Antibody variants against the bromodomain of yeast Bromodomain-containing factor 2

The target was the bromodomain of Bromodomain-containing factor 2 from Saccharomyces cerevisiae: EAEELPPHQSKYLLSSIKATKRLKDARPFLKPVDPIALNIPHYFNYVQTPMDLSLIETKLQGNVYHSVEQVTSDFKTMVDNCLNFNGPESSISSMAKRIQKYFEKKLSAM

The starting antibody Fv was: VH: QITLKESGPTLVKPTQTLTLTCTFSGFSLSNQGFEASWIRQPPGKALEWLASIYANDEKGYNPSLKSRLTVTKDTSKNQVVLTMTNMDPVDTATYYCARSYESGTDYWGQGTLVTVSS VL: DIQMTQSPSSLSTSVGDRVTITCRASQDIDNYLAWYQQKPGKAPKLLIYDASTLQSGVASRFSGSGSGTDFTFTISSLQPEDVATYFCQQALSFPGTFGQGTKLEIK

A model of the two together, with the target as the first chain:
Amino acid sequence: EAEELPPHQSKYLLSSIKATKRLKDARPFLKPVDPIALNIPHYFNYVQTPMDLSLIETKLQGNVYHSVEQVTSDFKTMVDNCLNFNGPESSISSMAKRIQKYFEKKLSAM
Amino acid sequence: QITLKESGPTLVKPTQTLTLTCTFSGFSLSNQGFEASWIRQPPGKALEWLASIYANDEKGYNPSLKSRLTVTKDTSKNQVVLTMTNMDPVDTATYYCARSYESGTDYWGQGTLVTVSS
Amino acid sequence: DIQMTQSPSSLSTSVGDRVTITCRASQDIDNYLAWYQQKPGKAPKLLIYDASTLQSGVASRFSGSGSGTDFTFTISSLQPEDVATYFCQQALSFPGTFGQGTKLEIK
């Protein structure tokens, strides 16, 4: 059976995700991408594992994660999805990289 | 060449609702990687950020004004619209629309002065 | 809200002089800081973003430095066309607050 994250790590990670969600650069990543609403119907041809900050938060609240590495992997998936779909030099990809740097700084202080 | 132009009334009465439209030229709002913002400047005073809207329709509002502000966009018209309710003489300012990129606001409209007076 | 405090509020100096303007954030904003120039009756113009990166098409006499809470904007040799109000903006979090501005004049 998989163990849950220690409560102190889970609490810190949840706080860090909530802090990340308050950033201006986090706005595009607060909710799942809705390809129909955004008129990008082929989005899932490029993105096999959708990820966003609300899903990471929900998974932390539900005690789904078993390690810090699983949380950082989901965060990386969210960023990589953006880079892959929009191109690494797009303004939205710059925003994704900046929130990743912010979250990594929070993690280094844990 | 990217240009932004504000349009709307230049004189409103206290308690009325202000609606301002920003029209983009040379840049399509169907682009996925933009932030569009509304910023105002009272005569002789500091700039004050009001609201932003992103390509994915996420929004941000100045917390002190949030209850009075609505920002929307219409990609087909290439327009971003600000609505501000319950106008007061202290809201007299030049209102700018702007586009942000790379942590900076690199394109600004010329601004429109809105005077709130009886 | 992150407060941005500029110093000085006004400055009068001579053509060719080095001009220094400072901006202090009420909390750590890393390098999420922009500098703008605004001439009377005109929209602001972005000069510097990410604290030190010069915007394309901006003269090299303009520069910026700093991180965290303390930031500096410099004009290496003041030109007559540099008469304007200069202000900073933090770009880390909502609301993206502006400094109150520094009016720059020539003696």

All structures and binding outcomes here were predicted, and none was checked by experiment.

The first variant was H:Q32P + L:A91L (H: and L: mark the heavy and light chains, each numbered sequentially; target residues have no prefix). H:Gln32, in CDR-H1, had grazed Leu38, Asn86 and Ile92, while L:Ala91, in CDR-L3, had scarcely reached Lys24. Predicted affinity was higher, and this became the running best. H:Pro32 rested against Ile92 and L:Leu91 against Lys24, although a backbone hydrogen bond from H:Gly33 to Ser91 was lost. Closer nonpolar packing probably helped, but neither mutation could be credited alone.

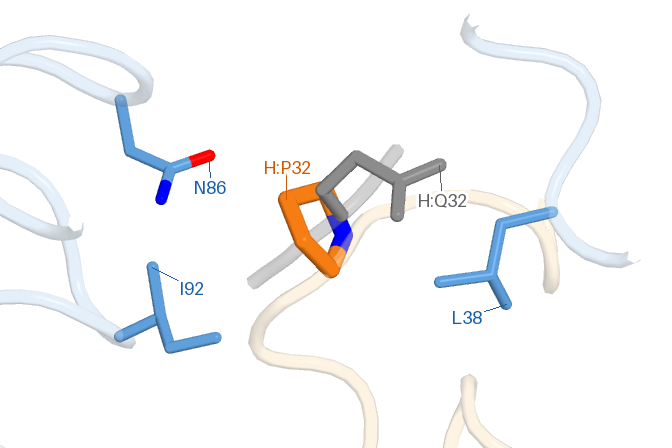
H:Q32P is shown with the old side chain gray, the new one orange, and target residues Leu38, Asn86 and Ile92 blue. The close-ups each come from a single predicted structure, whose polar contacts are dashed; a bond that most other predictions lack is treated as absent in the text.

Next came L:L92K, in CDR-L3. The leucine had lain against Leu23 and made a backbone-to-backbone hydrogen bond with Lys24. Computed binding went down, and the leucine stayed. Lysine kept both contacts, so the likely difference was chemical: a charged side chain was a poorer neighbor for nonpolar Leu23.

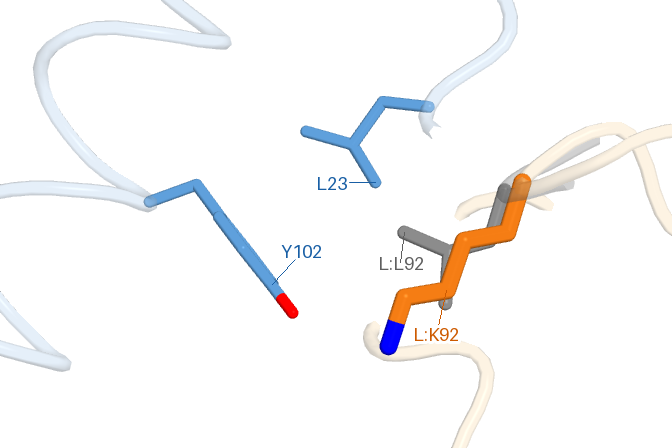
L:L92K is shown with target residues Leu23 and Tyr102.

H:Y54A + L:L92N changed the same leucine along with H:Tyr54 in CDR-H2, which had hydrogen-bonded to the Lys24 backbone and leaned on Arg27 and Pro28. The variant ranked far lower than the running best. It could not be placed reliably on the target, leaving no new contacts to read. Losing an aromatic ring and a hydrophobic side chain plausibly removed too much packing, though their shares could not be separated.

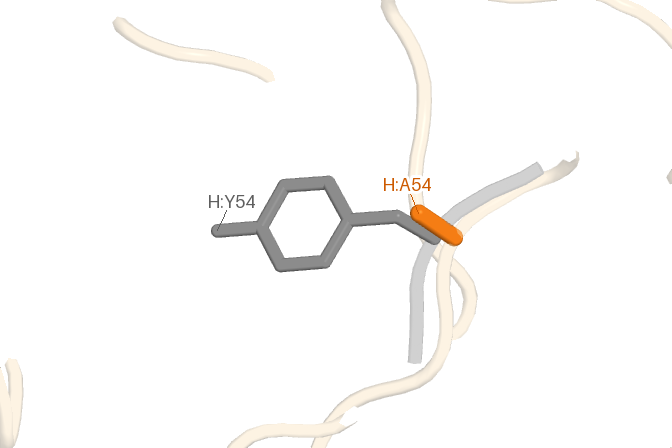
H:Y54A is shown with the old binder laid onto the new pose.

In H:E58S + L:Y32I, the CDR-H2 glutamate had touched Arg27 and Leu30 and formed a salt bridge with Lys31, and the CDR-L1 tyrosine had rested on Arg98. The modelled interface deteriorated. H:Ser58 touched only Pro28, and L:Ile32 found no lasting partner. Losing the charge pair, the ring against arginine, or both may have outweighed the hydrogen bonds gained elsewhere.

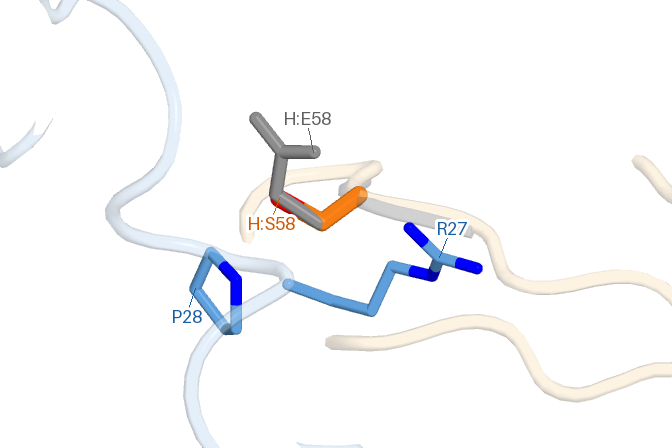
H:E58S is shown with target residues Arg27 and Pro28, the old binder overlaid on the new pose.

L:L92D put an acid in place of the leucine beside Leu23 and Lys24. Predicted affinity was far lower, and no dependable binding arrangement emerged. A short, charged side chain is costly to strip of water. Together with the lysine and asparagine variants, this suggested that the position needed a hydrophobic residue.

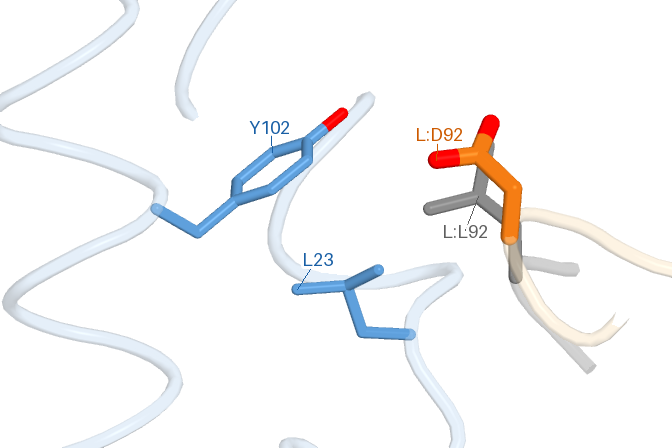
L:L92D is shown with target residues Leu23 and Tyr102, the old binder overlaid on the new pose.

H:G33V added a branched side chain in CDR-H1, where glycine had only brushed Ser91, Ile92 and Met95. Computed binding went down sharply. Valine pressed against Ser91 and Ile92, while neighboring H:Pro32 moved from Ile92 to Ile40. The added bulk may have shifted the loop's seat on the target helix.

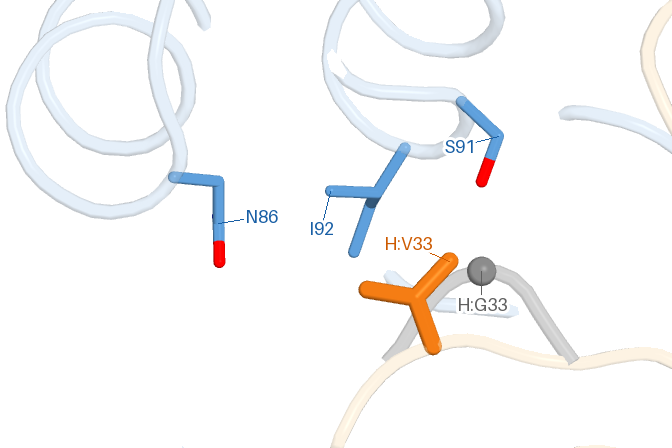
H:G33V appears with target residues Asn86, Ser91 and Ile92.

With L:L91Y, an aromatic ring replaced the leucine that had been lying against Lys24. This variant ranked lower. Tyrosine still met Lys24, and H:Asn56 lost its hydrogen bond to the Arg27 backbone while other bonds appeared. The contacts gave no clear explanation, though leucine may simply have fitted the space better.

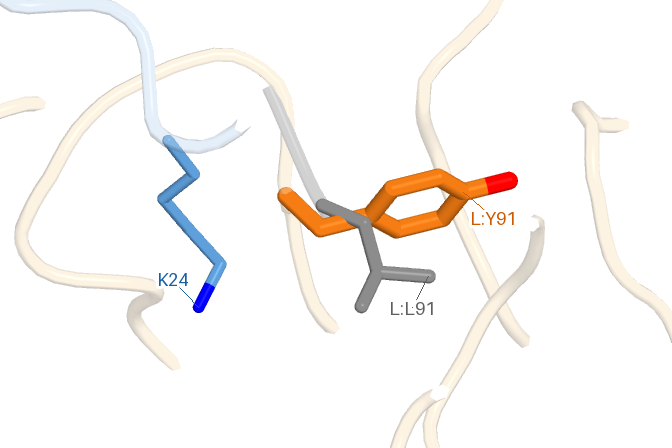
L:L91Y appears with target residue Lys24.

H:E58D shortened the glutamate that had reached Arg27, Leu30 and Lys31. The mutation was expected to hurt, though with some doubt. Aspartate formed a salt bridge with Arg27 instead of Lys31, and H:Asn56 lost its hydrogen bonds to the backbone of Arg27 and Pro28. Since the charge was preserved, reach may have mattered here.

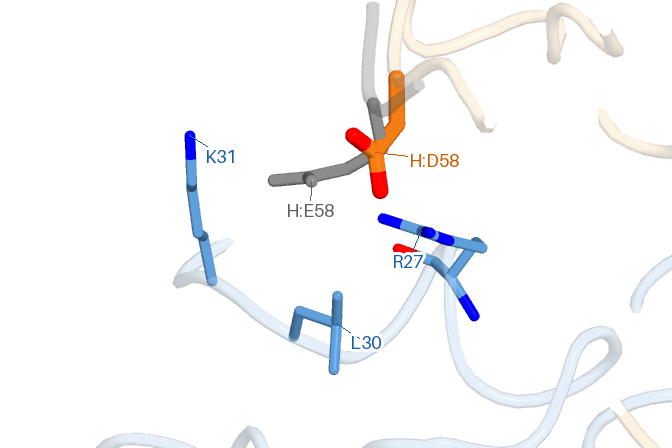
H:E58D is shown with target residues Arg27, Leu30 and Lys31.

H:G33A added just a methyl group to the glycine near Ser91, Ile92 and Met95. Predicted affinity was probably lower. Alanine touched Ser91 and Ile92, and no contacts were lost elsewhere, so contacts did not account for the result. Taken with valine, it hinted at tight space or a backbone shape that favored glycine.

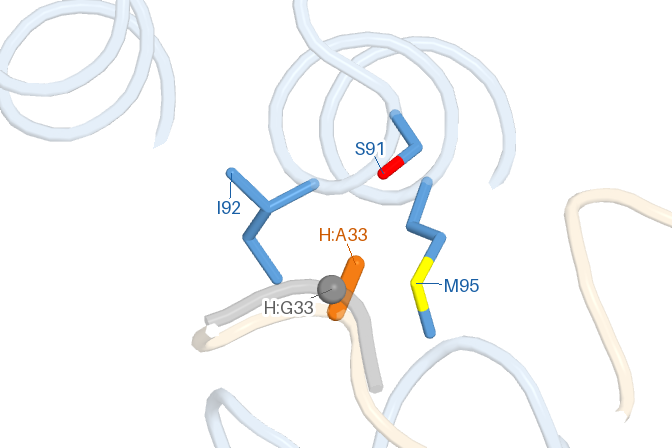
H:G33A appears with target residues Ser91, Ile92 and Met95.

L:G96L altered a CDR-L3 glycine that had made no consistent contact with the target. The modelled interface improved, and the mutation joined the running best. Leucine settled against Lys24, as did H:Glu35, already that lysine's salt-bridge partner, and L:Leu92 gained contact with Tyr102. The new side chain probably filled a gap beside the lysine's hydrocarbon stem.

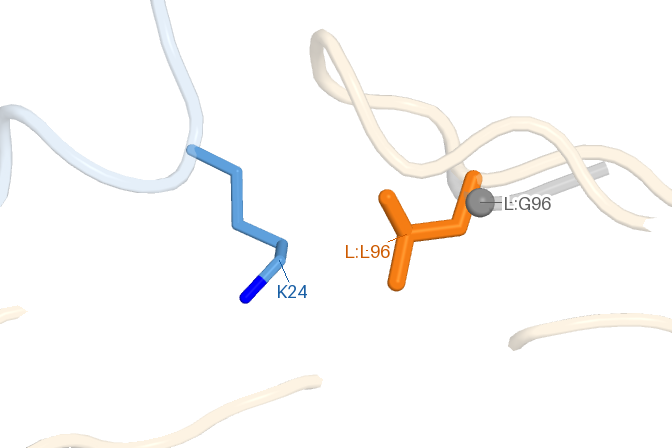
L:G96L is shown with target residue Lys24.

H:S103G removed a CDR-H3 side chain that had only skimmed Arg98. Computed binding went up slightly, making this the running best. Glycine remained just as marginal a contact, and H:Glu102 lost its salt bridge with Arg98. The contacts did not explain the gain; perhaps glycine let the loop adopt an easier shape.

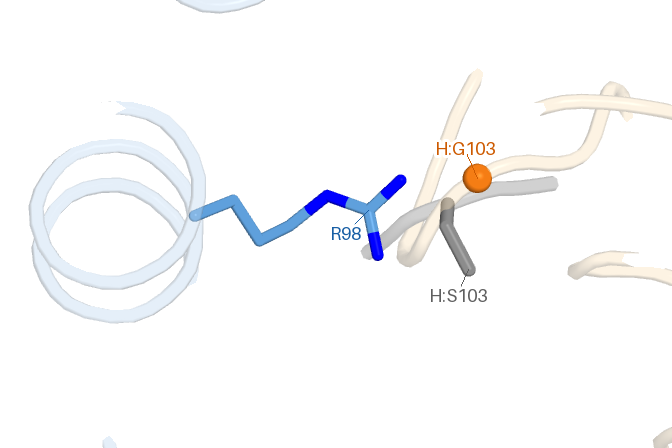
H:S103G appears with target residue Arg98.

H:E35Y + L:D30S replaced two acids. H:Glu35, in CDR-H1, had lain against Lys24 and paired with its charge, despite sitting near the like-charged Asp25. L:Asp30, in CDR-L1, had formed a salt bridge with Lys105. The variant ranked far lower, and its placement on the target was uncertain. Lost charge pairing or crowding by tyrosine could have been responsible, and the effect of L:D30S alone remained unknown.

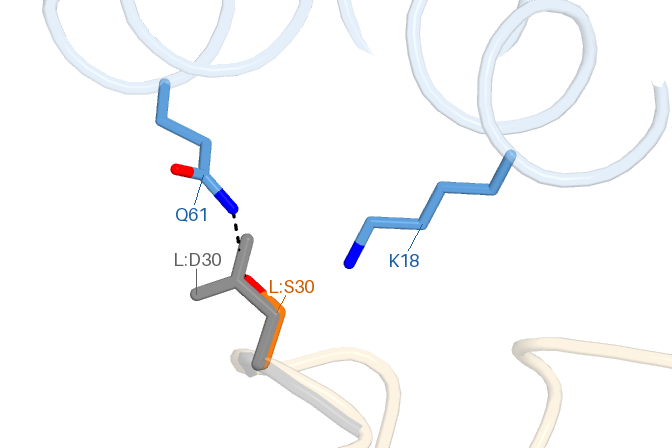
L:D30S is shown with target residues Lys18 and Gln61, the old binder overlaid on the new pose.

H:E35L changed only the glutamate that paired with Lys24 near Asp25. Predicted affinity was much lower, again without a trustworthy model of the complex. Leucine could offer packing but no countercharge, so the salt bridge appeared to be worth far more than any relief from repulsion by Asp25.

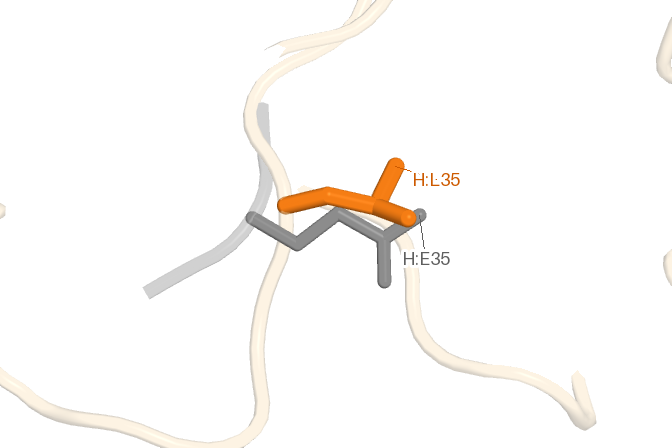
H:E35L is shown with the old binder laid onto the new pose.

H:K59Y replaced a CDR-H2 lysine whose backbone had hydrogen-bonded to Arg27. The modelled interface deteriorated slightly. Tyrosine made only glancing contact with Arg27, and the salt bridges from H:Glu58 to Arg27 and from L:Asp30 to Lys105 disappeared, as did the packing of L:Tyr32 against Arg98. Such scattered changes suggested a small shift of the whole antibody.

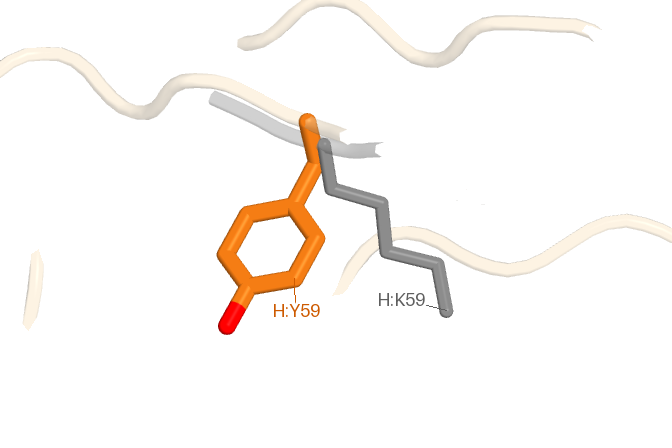
H:K59Y is shown in close-up.

The best design overall carried H:Q32P + H:S103G + L:A91L + L:G96L. It ranked far higher than the start, and its interface was predicted with moderate confidence. Its sequence was: VH: QITLKESGPTLVKPTQTLTLTCTFSGFSLSNPGFEASWIRQPPGKALEWLASIYANDEKGYNPSLKSRLTVTKDTSKNQVVLTMTNMDPVDTATYYCARSYEGGTDYWGQGTLVTVSS VL: DIQMTQSPSSLSTSVGDRVTITCRASQDIDNYLAWYQQKPGKAPKLLIYDASTLQSGVASRFSGSGSGTDFTFTISSLQPEDVATYFCQQLLSFPLTFGQGTKLEIK

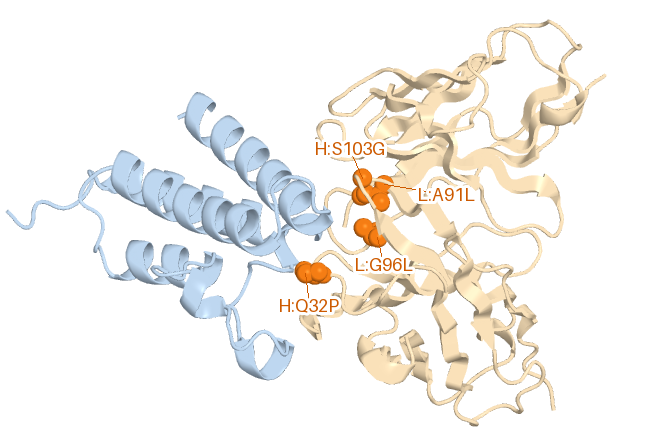
The final complex is shown with the target pale blue, the binder pale orange, and side chains that differ from the start as orange spheres.

Above all, the predictions favored a binder that surrounded the target's Lys24, with an acid at H:Glu35 for its charge and nonpolar side chains at L:Leu91, L:Phe94 and L:Leu96 for packing. Beside these, they favored hydrophobic L:Leu92 against Leu23. Along the stretch from Arg27 to Lys31, the best model used aromatic H:Tyr54, hydrogen bonds from H:Asn56 and the H:Lys59 backbone, and the long acid H:Glu58. Elsewhere, H:Pro32 met Ile92, L:Tyr32 and L:Asp50 engaged Arg98, and L:Asp30 paired with Lys105, though none of these was tested alone.

The predictions preferred H:Gly33 to bulkier residues, especially valine, and mildly favored H:Gly103. They argued against removing the charge of H:Glu35, putting a charge in place of L:Leu92, enlarging L:Leu91 to tyrosine and, less certainly, shortening H:Glu58.